# Side-chain swaps at a nanobody interface

The target was a transferrin-binding protein-like solute binding protein from Paracoccus sp.

Target sequence: MACLFVAACGGGGGSSVTPVDPVAPSFNALMAESRAFYGTYAGDGKLSDNLTPQMPVAGNFNYQGTALLWTGDKINNTSLDTPDMDTVVAAGRLSATADIAGNSITGQITDFKSATGQPMVSGSVGVGGTISDNSYIGTPTGQLNIGINRYNVTGGSVIGHFVGDYARGTAGIVAGNLNEGAETFMMTYTGER

Starting nanobody, numbered sequentially along its chain: QVQLQESGGGLVQAGGSLRLSCAASGTFFIIISMGWYRQAPGKEREFVATIDSDGGTNYADSVKGRFTISRDNAKNTVYLQMNSLKPEDTAVYYCAVFVIEISLGYRVVQYWGQGTQVTVSS

A model of the two together, with the target as the first chain:
Amino acid sequence: MACLFVAACGGGGGSSVTPVDPVAPSFNALMAESRAFYGTYAGDGKLSDNLTPQMPVAGNFNYQGTALLWTGDKINNTSLDTPDMDTVVAAGRLSATADIAGNSITGQITDFKSATGQPMVSGSVGVGGTISDNSYIGTPTGQLNIGINRYNVTGGSVIGHFVGDYARGTAGIVAGNLNEGAETFMMTYTGER
Amino acid sequence: QVQLQESGGGLVQAGGSLRLSCAASGTFFIIISMGWYRQAPGKEREFVATIDSDGGTNYADSVKGRFTISRDNAKNTVYLQMNSLKPEDTAVYYCAVFVIEISLGYRVVQYWGQGTQVTVSS
């Protein structure tokens, strides 16, 4: 739950998904939400310049946001700090929960919407890991269906960070293999609480 | 930058064994996984095996049970033990390393070795 009643959020962005929103986000809506996150947490710089300087000592934080998927040779032209928004294959929804005192964050990326001209994408990718200071590392899980192809996530890494004051945001990169390493994928995800 | 050095290829009789090695070197990267791919003449490069940083392994169906991938994390070296070799295993074998390059704002890059020839005679 990124926002509660009016007093709980900044209330300005049209890209936030709330519990009462009757319409699932489109690809364009997910992309707009992702761009808004970068505007807020990177501004004219990079996400890596805005890592949470002082982590909370405890708390259970729920993050909602988006994820971006690249496959094939498009992976070579994008990054977590400066994602290539023009070559995204599909966008998805991030939901994650951090247990700060327990040093863990667990999340899922689902509900993919493909860019125009790209194959349909569905599936679920597990993300998260063990928290150390303002960062976390883990192993991705799950499966991706891209067009007619069915892939298992069979290896790789999740590297994530908390960004902004008091871990208000999180962002990470997923880099992994599909179906015994025949293919590779990269995702980024961003979310705020 | 990552540089890869493969070794261990050669000519072997069907039913024989070979062990391939690949050492990764360089700076400013985090290795996500290491693996082996192969390319027979006139064919596309195909996946053989991968091992991730936690030791999880995956194999192509055509080599499962015959090939074993392993790694030495202290040396950033991956090995492929190839047993019960068949003529169909004849190919150039390429080491591949899937990394995140830190200096590029957490960018994913896949690096390839030069390849080593494996020839399995009938």

All structures here were modeled, so every effect on binding is a prediction rather than a measurement.

## Trial 1: V108W

V108W was predicted to weaken binding, leaving the starting design as the baseline. In CDR3, Val108 had nestled against the target's Ile75, Ile173, Ala175 and Met186. Tryptophan reached only Ile75 and Thr184, and neighboring Arg107 lost its hydrogen bond to the target's Thr78 backbone. The ring was probably too bulky for this hydrophobic patch.

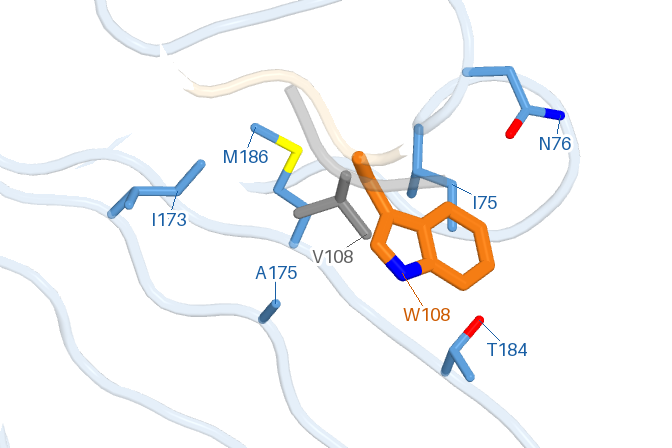
V108W near target Ile75, Ile173 and Met186, with the old side chain gray, the new one orange and target residues blue. These views use one predicted model apiece and draw its polar contacts as dashes; the text counts only contacts that most of the models share.

## Trial 2: I32L

Predicted affinity fell sharply with I32L, which was discarded. Ile32 in CDR1 had rested against the target's Gly156 and Ser157, whereas the leucine variant could not be placed reliably. Since leucine is equally hydrophobic, isoleucine's branching near the backbone may have mattered.

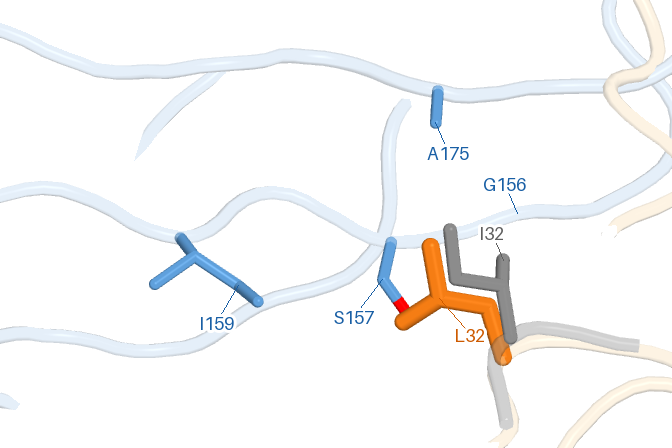
I32L overlaid on the earlier pose, near target Gly156 and Ser157.

## Trial 3: G105R/V108I

G105R/V108I was predicted to be damaging and was dropped. In CDR3, Gly105 had formed backbone hydrogen bonds with the target's Leu80 and Asp81, while Val108 occupied the hydrophobic patch. The variant's binding mode was uncertain, and either enlarged side chain could have caused crowding.

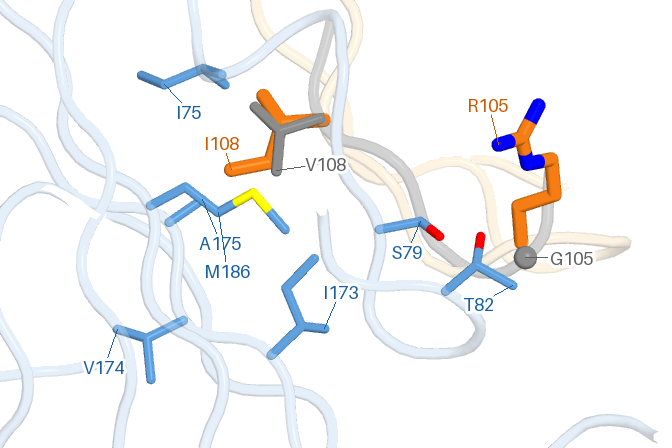
G105R/V108I near target Ile75, Ser79 and Met186.

## Trial 4: N58Q/L104P

N58Q/L104P was predicted to weaken binding greatly, so the baseline stood. Asn58 in CDR2 had lain against the target's Thr154 and Glu180, and Leu104 in CDR3 had grazed its Ser79. No dependable pose emerged. Proline may have distorted CDR3, although the longer glutamine could also have been responsible.

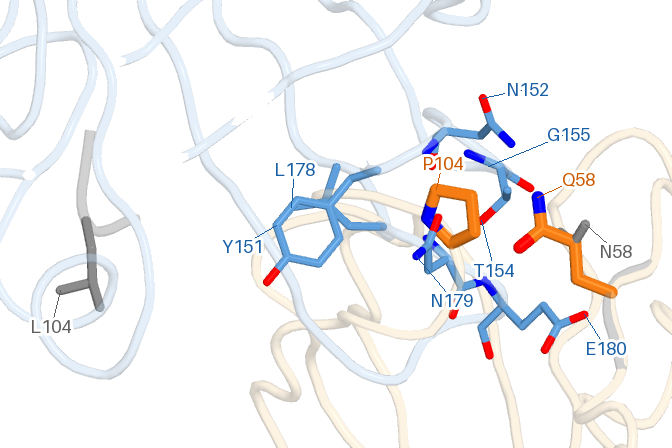
N58Q/L104P overlaid on the earlier pose, near target Thr154 and Glu180.

## Trial 5: D52T

D52T was predicted to strengthen binding and became the baseline. Asp52 in CDR2 had only brushed the target's Gly155, while threonine settled against its Asn177. Better packing and removal of a charge plausibly outweighed the loss of the binder's Arg107 bond to the target's Thr78 backbone.

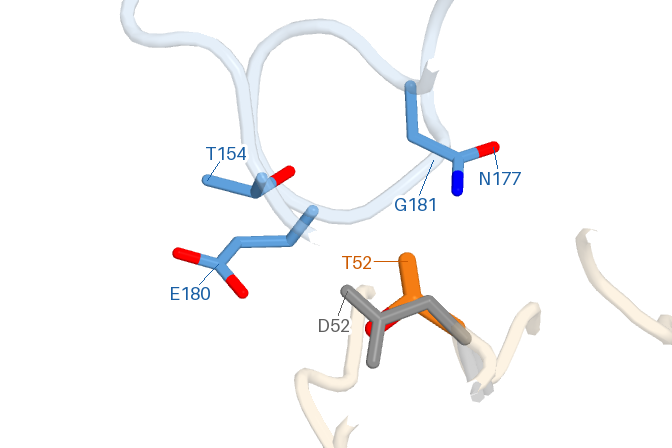
D52T with the old binder overlaid on the new pose, near target Thr154 and Asn177.

## Trial 6: I100L/R107M

The CDR3 pair I100L/R107M was predicted to be tolerated, but brought no clear gain and was not kept. Leu100 retained isoleucine's contacts with the target's Ile159 and Ala175 and added Ile173. Met107 stayed against the target's Ser79 but lost arginine's hydrogen bond to the Asn76 backbone. Either that bond mattered little or the added packing compensated.

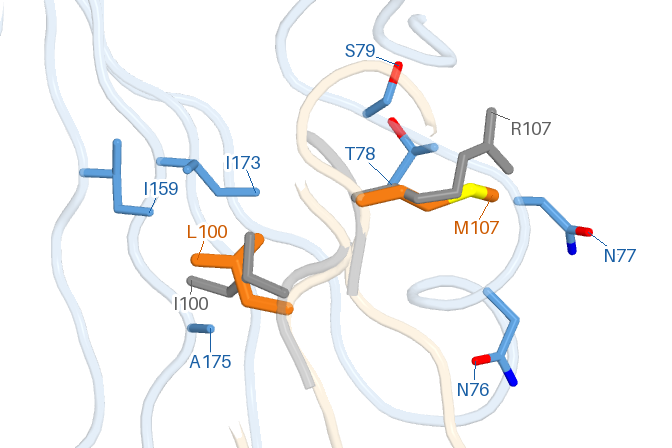
I100L/R107M near target Asn76, Ser79, Ile159 and Ile173.

## Trial 7: T50N/V108T

Predicted affinity rose with T50N/V108T, making it the new baseline. In CDR2, Thr50 had hydrogen-bonded to the target's Glu180 backbone; asparagine instead bonded to the Gly181 backbone and lay against that residue. Thr108, shaped like valine but bearing a hydroxyl, gave up the target's Ala175, kept Ile75 and Met186, and hydrogen-bonded to the Ile75 backbone. Framework Tyr37 also gained a bond to the target's Ala182 backbone. Either swap may have supplied the benefit.

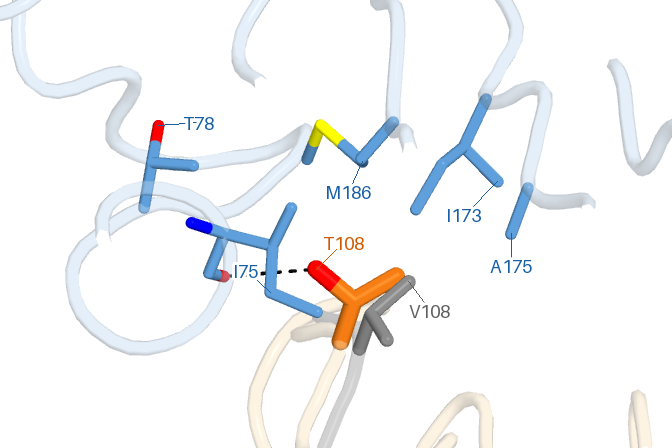
V108T near target Ile75, Ala175 and Met186.

## Trial 8: I30T/N50H

I30T/N50H was predicted to be severely damaging and was set aside. Ile30 in CDR1 had covered the target's Ile159, and Asn50 had bonded to its Gly181 backbone. With no trustworthy pose, reduced hydrophobic contact and a poorly fitting histidine ring both remained possible causes.

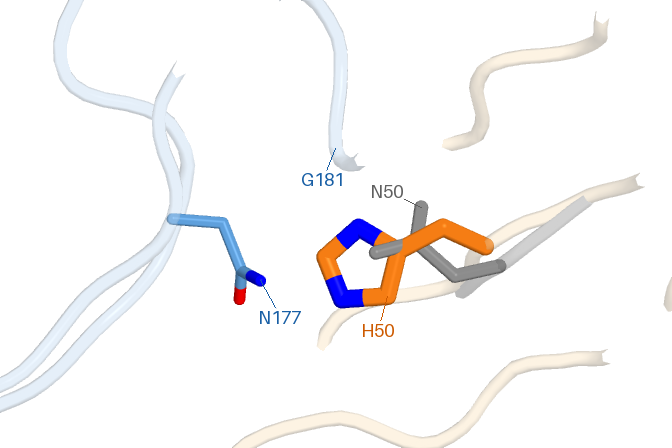
N50H overlaid on the earlier pose, near target Asn177 and Gly181.

## Trial 9: F98V/R107T

Predicted affinity fell with F98V/R107T, and the baseline held. Phe98 in CDR3 had spanned the target's Ile75, Ala175, Gly176 and Thr184; valine merely skimmed Thr184. Thr107 bonded to the target's Thr78 backbone in place of Asn76, while the binder's Ser33 and Tyr37 lost hydrogen bonds. Removing the broad aromatic ring was a plausible cause, though it was not tested alone.

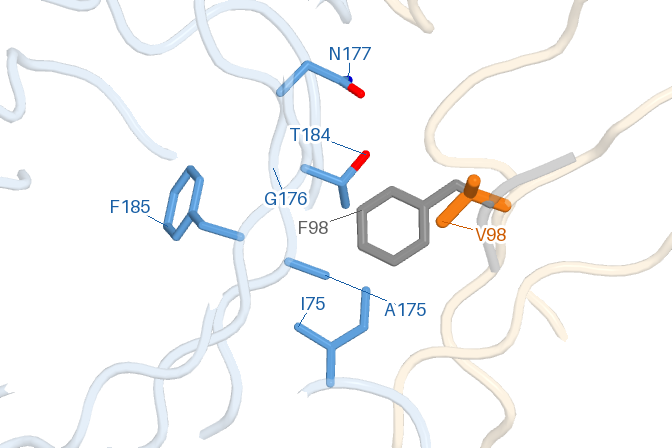
F98V near target Ile75, Ala175, Gly176 and Thr184.

## Trial 10: T52P/R107Y

T52P/R107Y was predicted to weaken binding substantially and was rejected. Thr52, which in this baseline sat against the target's Gly155, gave way to a proline with only glancing contacts. Tyr107 met the target's Ser79 but lacked the bond to Asn76. Methionine had lacked it too, so proline's rigidity or tyrosine's bulk seemed a likelier explanation.

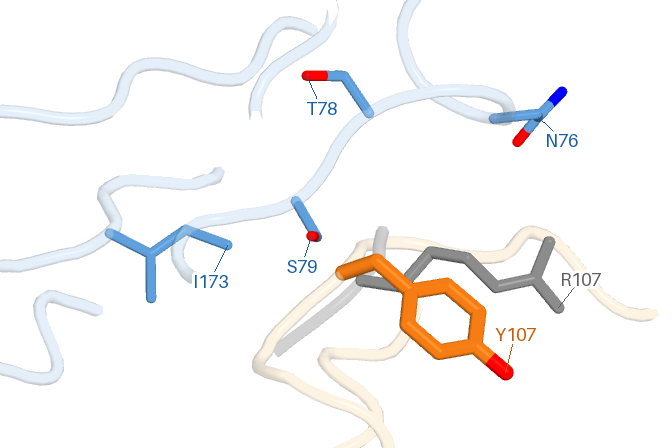
R107Y near target Asn76, Thr78 and Ser79.

## Trial 11: G105S/R107H

With G105S/R107H, predicted affinity dropped steeply, and neither swap was retained. Ser105 preserved the backbone bonds to the target's Leu80 and Asp81, while His107 traded the Asn76 bond for contact with Ser79. Between them, Tyr106 slipped off the target's Ile159. These modest changes did not explain so large a decline.

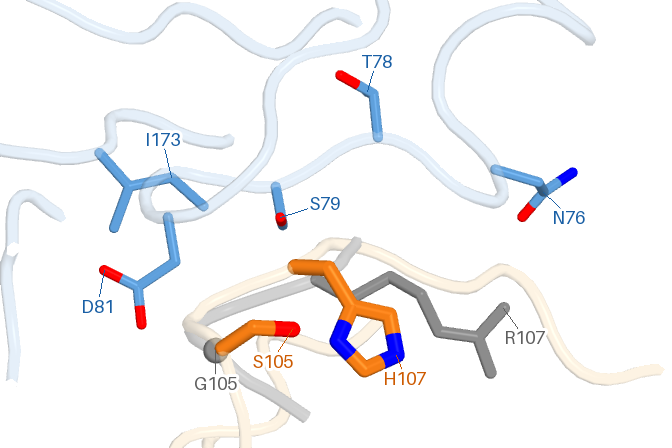
G105S/R107H near target Asn76, Ser79 and Asp81.

## Trial 12: I32P/T52L

I32P/T52L was predicted to be highly damaging, leaving the baseline unchanged. Ile32 had contacted the target's Gly156, Ser157, Ala175 and Gly176, but proline found no lasting partner. Leu52 kept the target's Gly155 and added Thr154. Together with I32L, this suggested that position 32 was the more sensitive site.

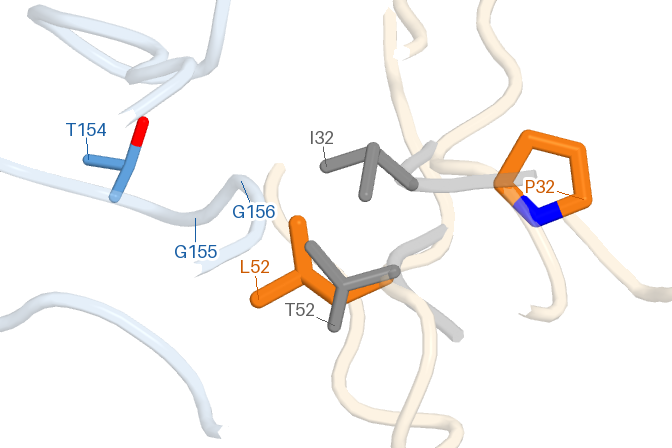
I32P/T52L with the old binder overlaid on the new pose, near target Thr154, Gly155 and Gly156.

## Trial 13: Q110R

Q110R was predicted to weaken binding and was not adopted. Like glutamine, arginine at this CDR3 position bonded through its backbone to the target's Asn76. Elsewhere, the binder's Ile32 and Phe98 lost contact with target Gly176, and Tyr37 lost its bond to target Ala182. The longer, charged side chain may have shifted the whole binder slightly.

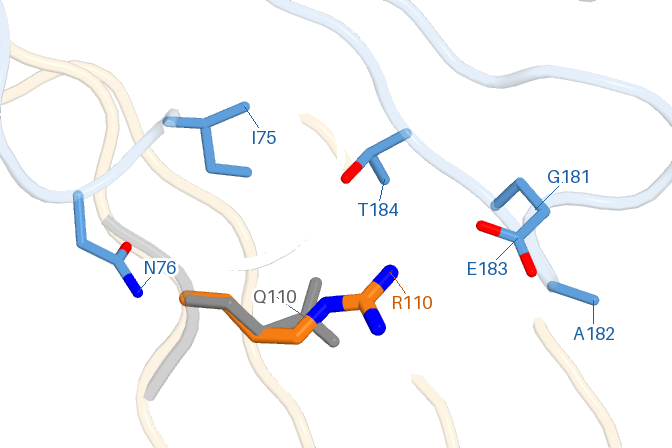
Q110R near target Ile75, Asn76 and Glu183.

## Trial 14: D54G/F98R

Predicted affinity declined with D54G/F98R, which was also dropped. Asp54 in CDR2 had lightly touched the target's Gly155, and glycine made no persistent contact. Arg98 kept the target's Ile75 and Thr184 and hydrogen-bonded to Asn76, but left Ala175 and Gly176. As with F98V/R107T, the binder's Ser33 and Tyr37 lost hydrogen bonds, hinting that the ring helped seat the wider interface.

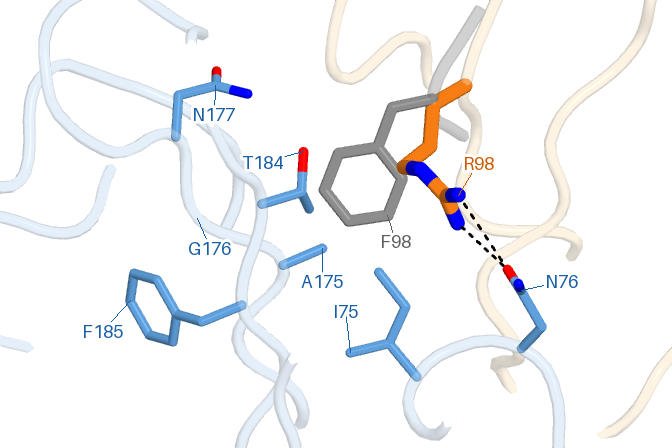
F98R near target Ile75, Asn76, Ala175 and Gly176.

## Trial 15: Y106Q/Q110S

Y106Q/Q110S was predicted to weaken binding severely, so the baseline remained. Tyr106 in CDR3 had lain among the target's Leu80, Ile159, His161 and Ile173, hydrogen-bonding to His161 and the Leu80 backbone. Gln110 had bonded to target Asn76 through its backbone. The variant's placement was unreliable, perhaps because glutamine could not replace the ring, although Q110S may have contributed.

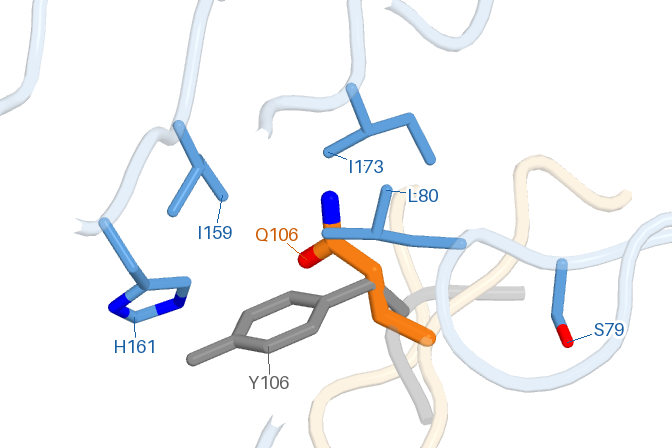
Y106Q overlaid on the earlier pose, near target Leu80, Ile159, His161 and Ile173.

## Trial 16: F98Y/L104S

F98Y/L104S was predicted to be advantageous and became the baseline. Tyr98 preserved phenylalanine's contacts and added a hydrogen bond to the target's Phe185 backbone. Ser104, like leucine, only grazed the target's Ser79, while the binder's Thr108 gained a backbone bond with target Thr78. Tyrosine's hydroxyl offered an appealing explanation, but serine could also have helped the loop settle.

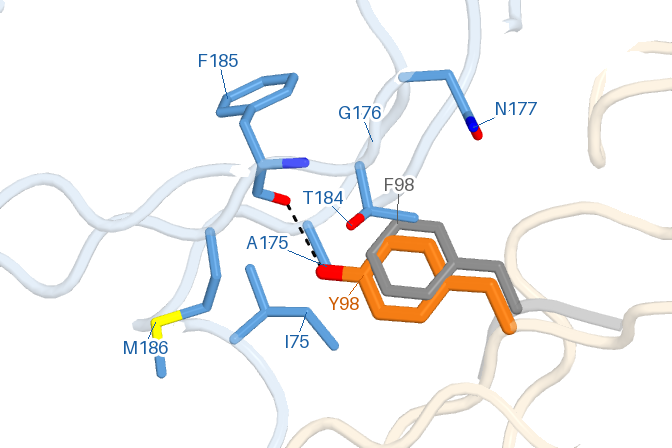
F98Y near target Ala175, Thr184 and Phe185.

## Trial 17: Y98Q/G105A

Predicted affinity fell heavily with Y98Q/G105A, and it was discarded. Tyr98 had combined broad packing with a bond to the target's Phe185, and Gly105 had paired with its Leu80 and Asp81 backbone. The variant had no well-defined pose. Losing the ring, restricting the glycine's backbone freedom, or both could have been responsible.

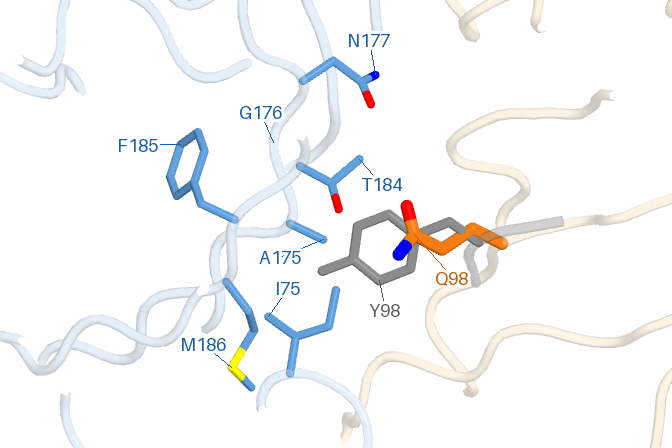
Y98Q near target Ile75, Ala175 and Phe185.

## The final design

The best design came from trial 16 and carried T50N/D52T/F98Y/L104S/V108T. Its interface was modeled with confidence, and it was predicted to bind far better than the starting nanobody.

Final sequence: QVQLQESGGGLVQAGGSLRLSCAASGTFFIIISMGWYRQAPGKEREFVANITSDGGTNYADSVKGRFTISRDNAKNTVYLQMNSLKPEDTAVYYCAVYVIEISSGYRTVQYWGQGTQVTVSS

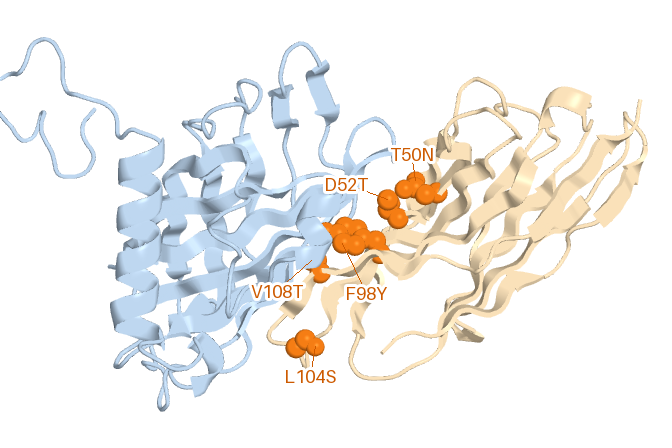
The final complex, with the target pale blue, the binder pale orange and the changed side chains as orange spheres.

## What this target wants

The predictions favored aromatic rings at binder positions 98 and 106, over the target's Ala175–Gly176 and Ile159/His161/Ile173 surfaces, with isoleucine at 32 beside them. Position 100 accepted either isoleucine or leucine. They also favored compact polar side chains: Thr52 near the target's Gly155 and Asn177, and Asn50 and Thr108, which bonded to its backbone. Gly105 paired with the target's Leu80–Asp81 loop, while Ser33 and Tyr37 bonded to target Asn177 and Ala182.

The predictions disfavored tryptophan at binder position 108, leucine at 32 and arginine at 110. Variants that introduced proline, replaced Gly105, removed the ring at 98 or 106, or put a ring at 107 also fared poorly, although those swaps always came paired with another. Overall, the favored changes largely preserved hydrophobic packing while adding hydrogen bonds to the target's exposed backbone.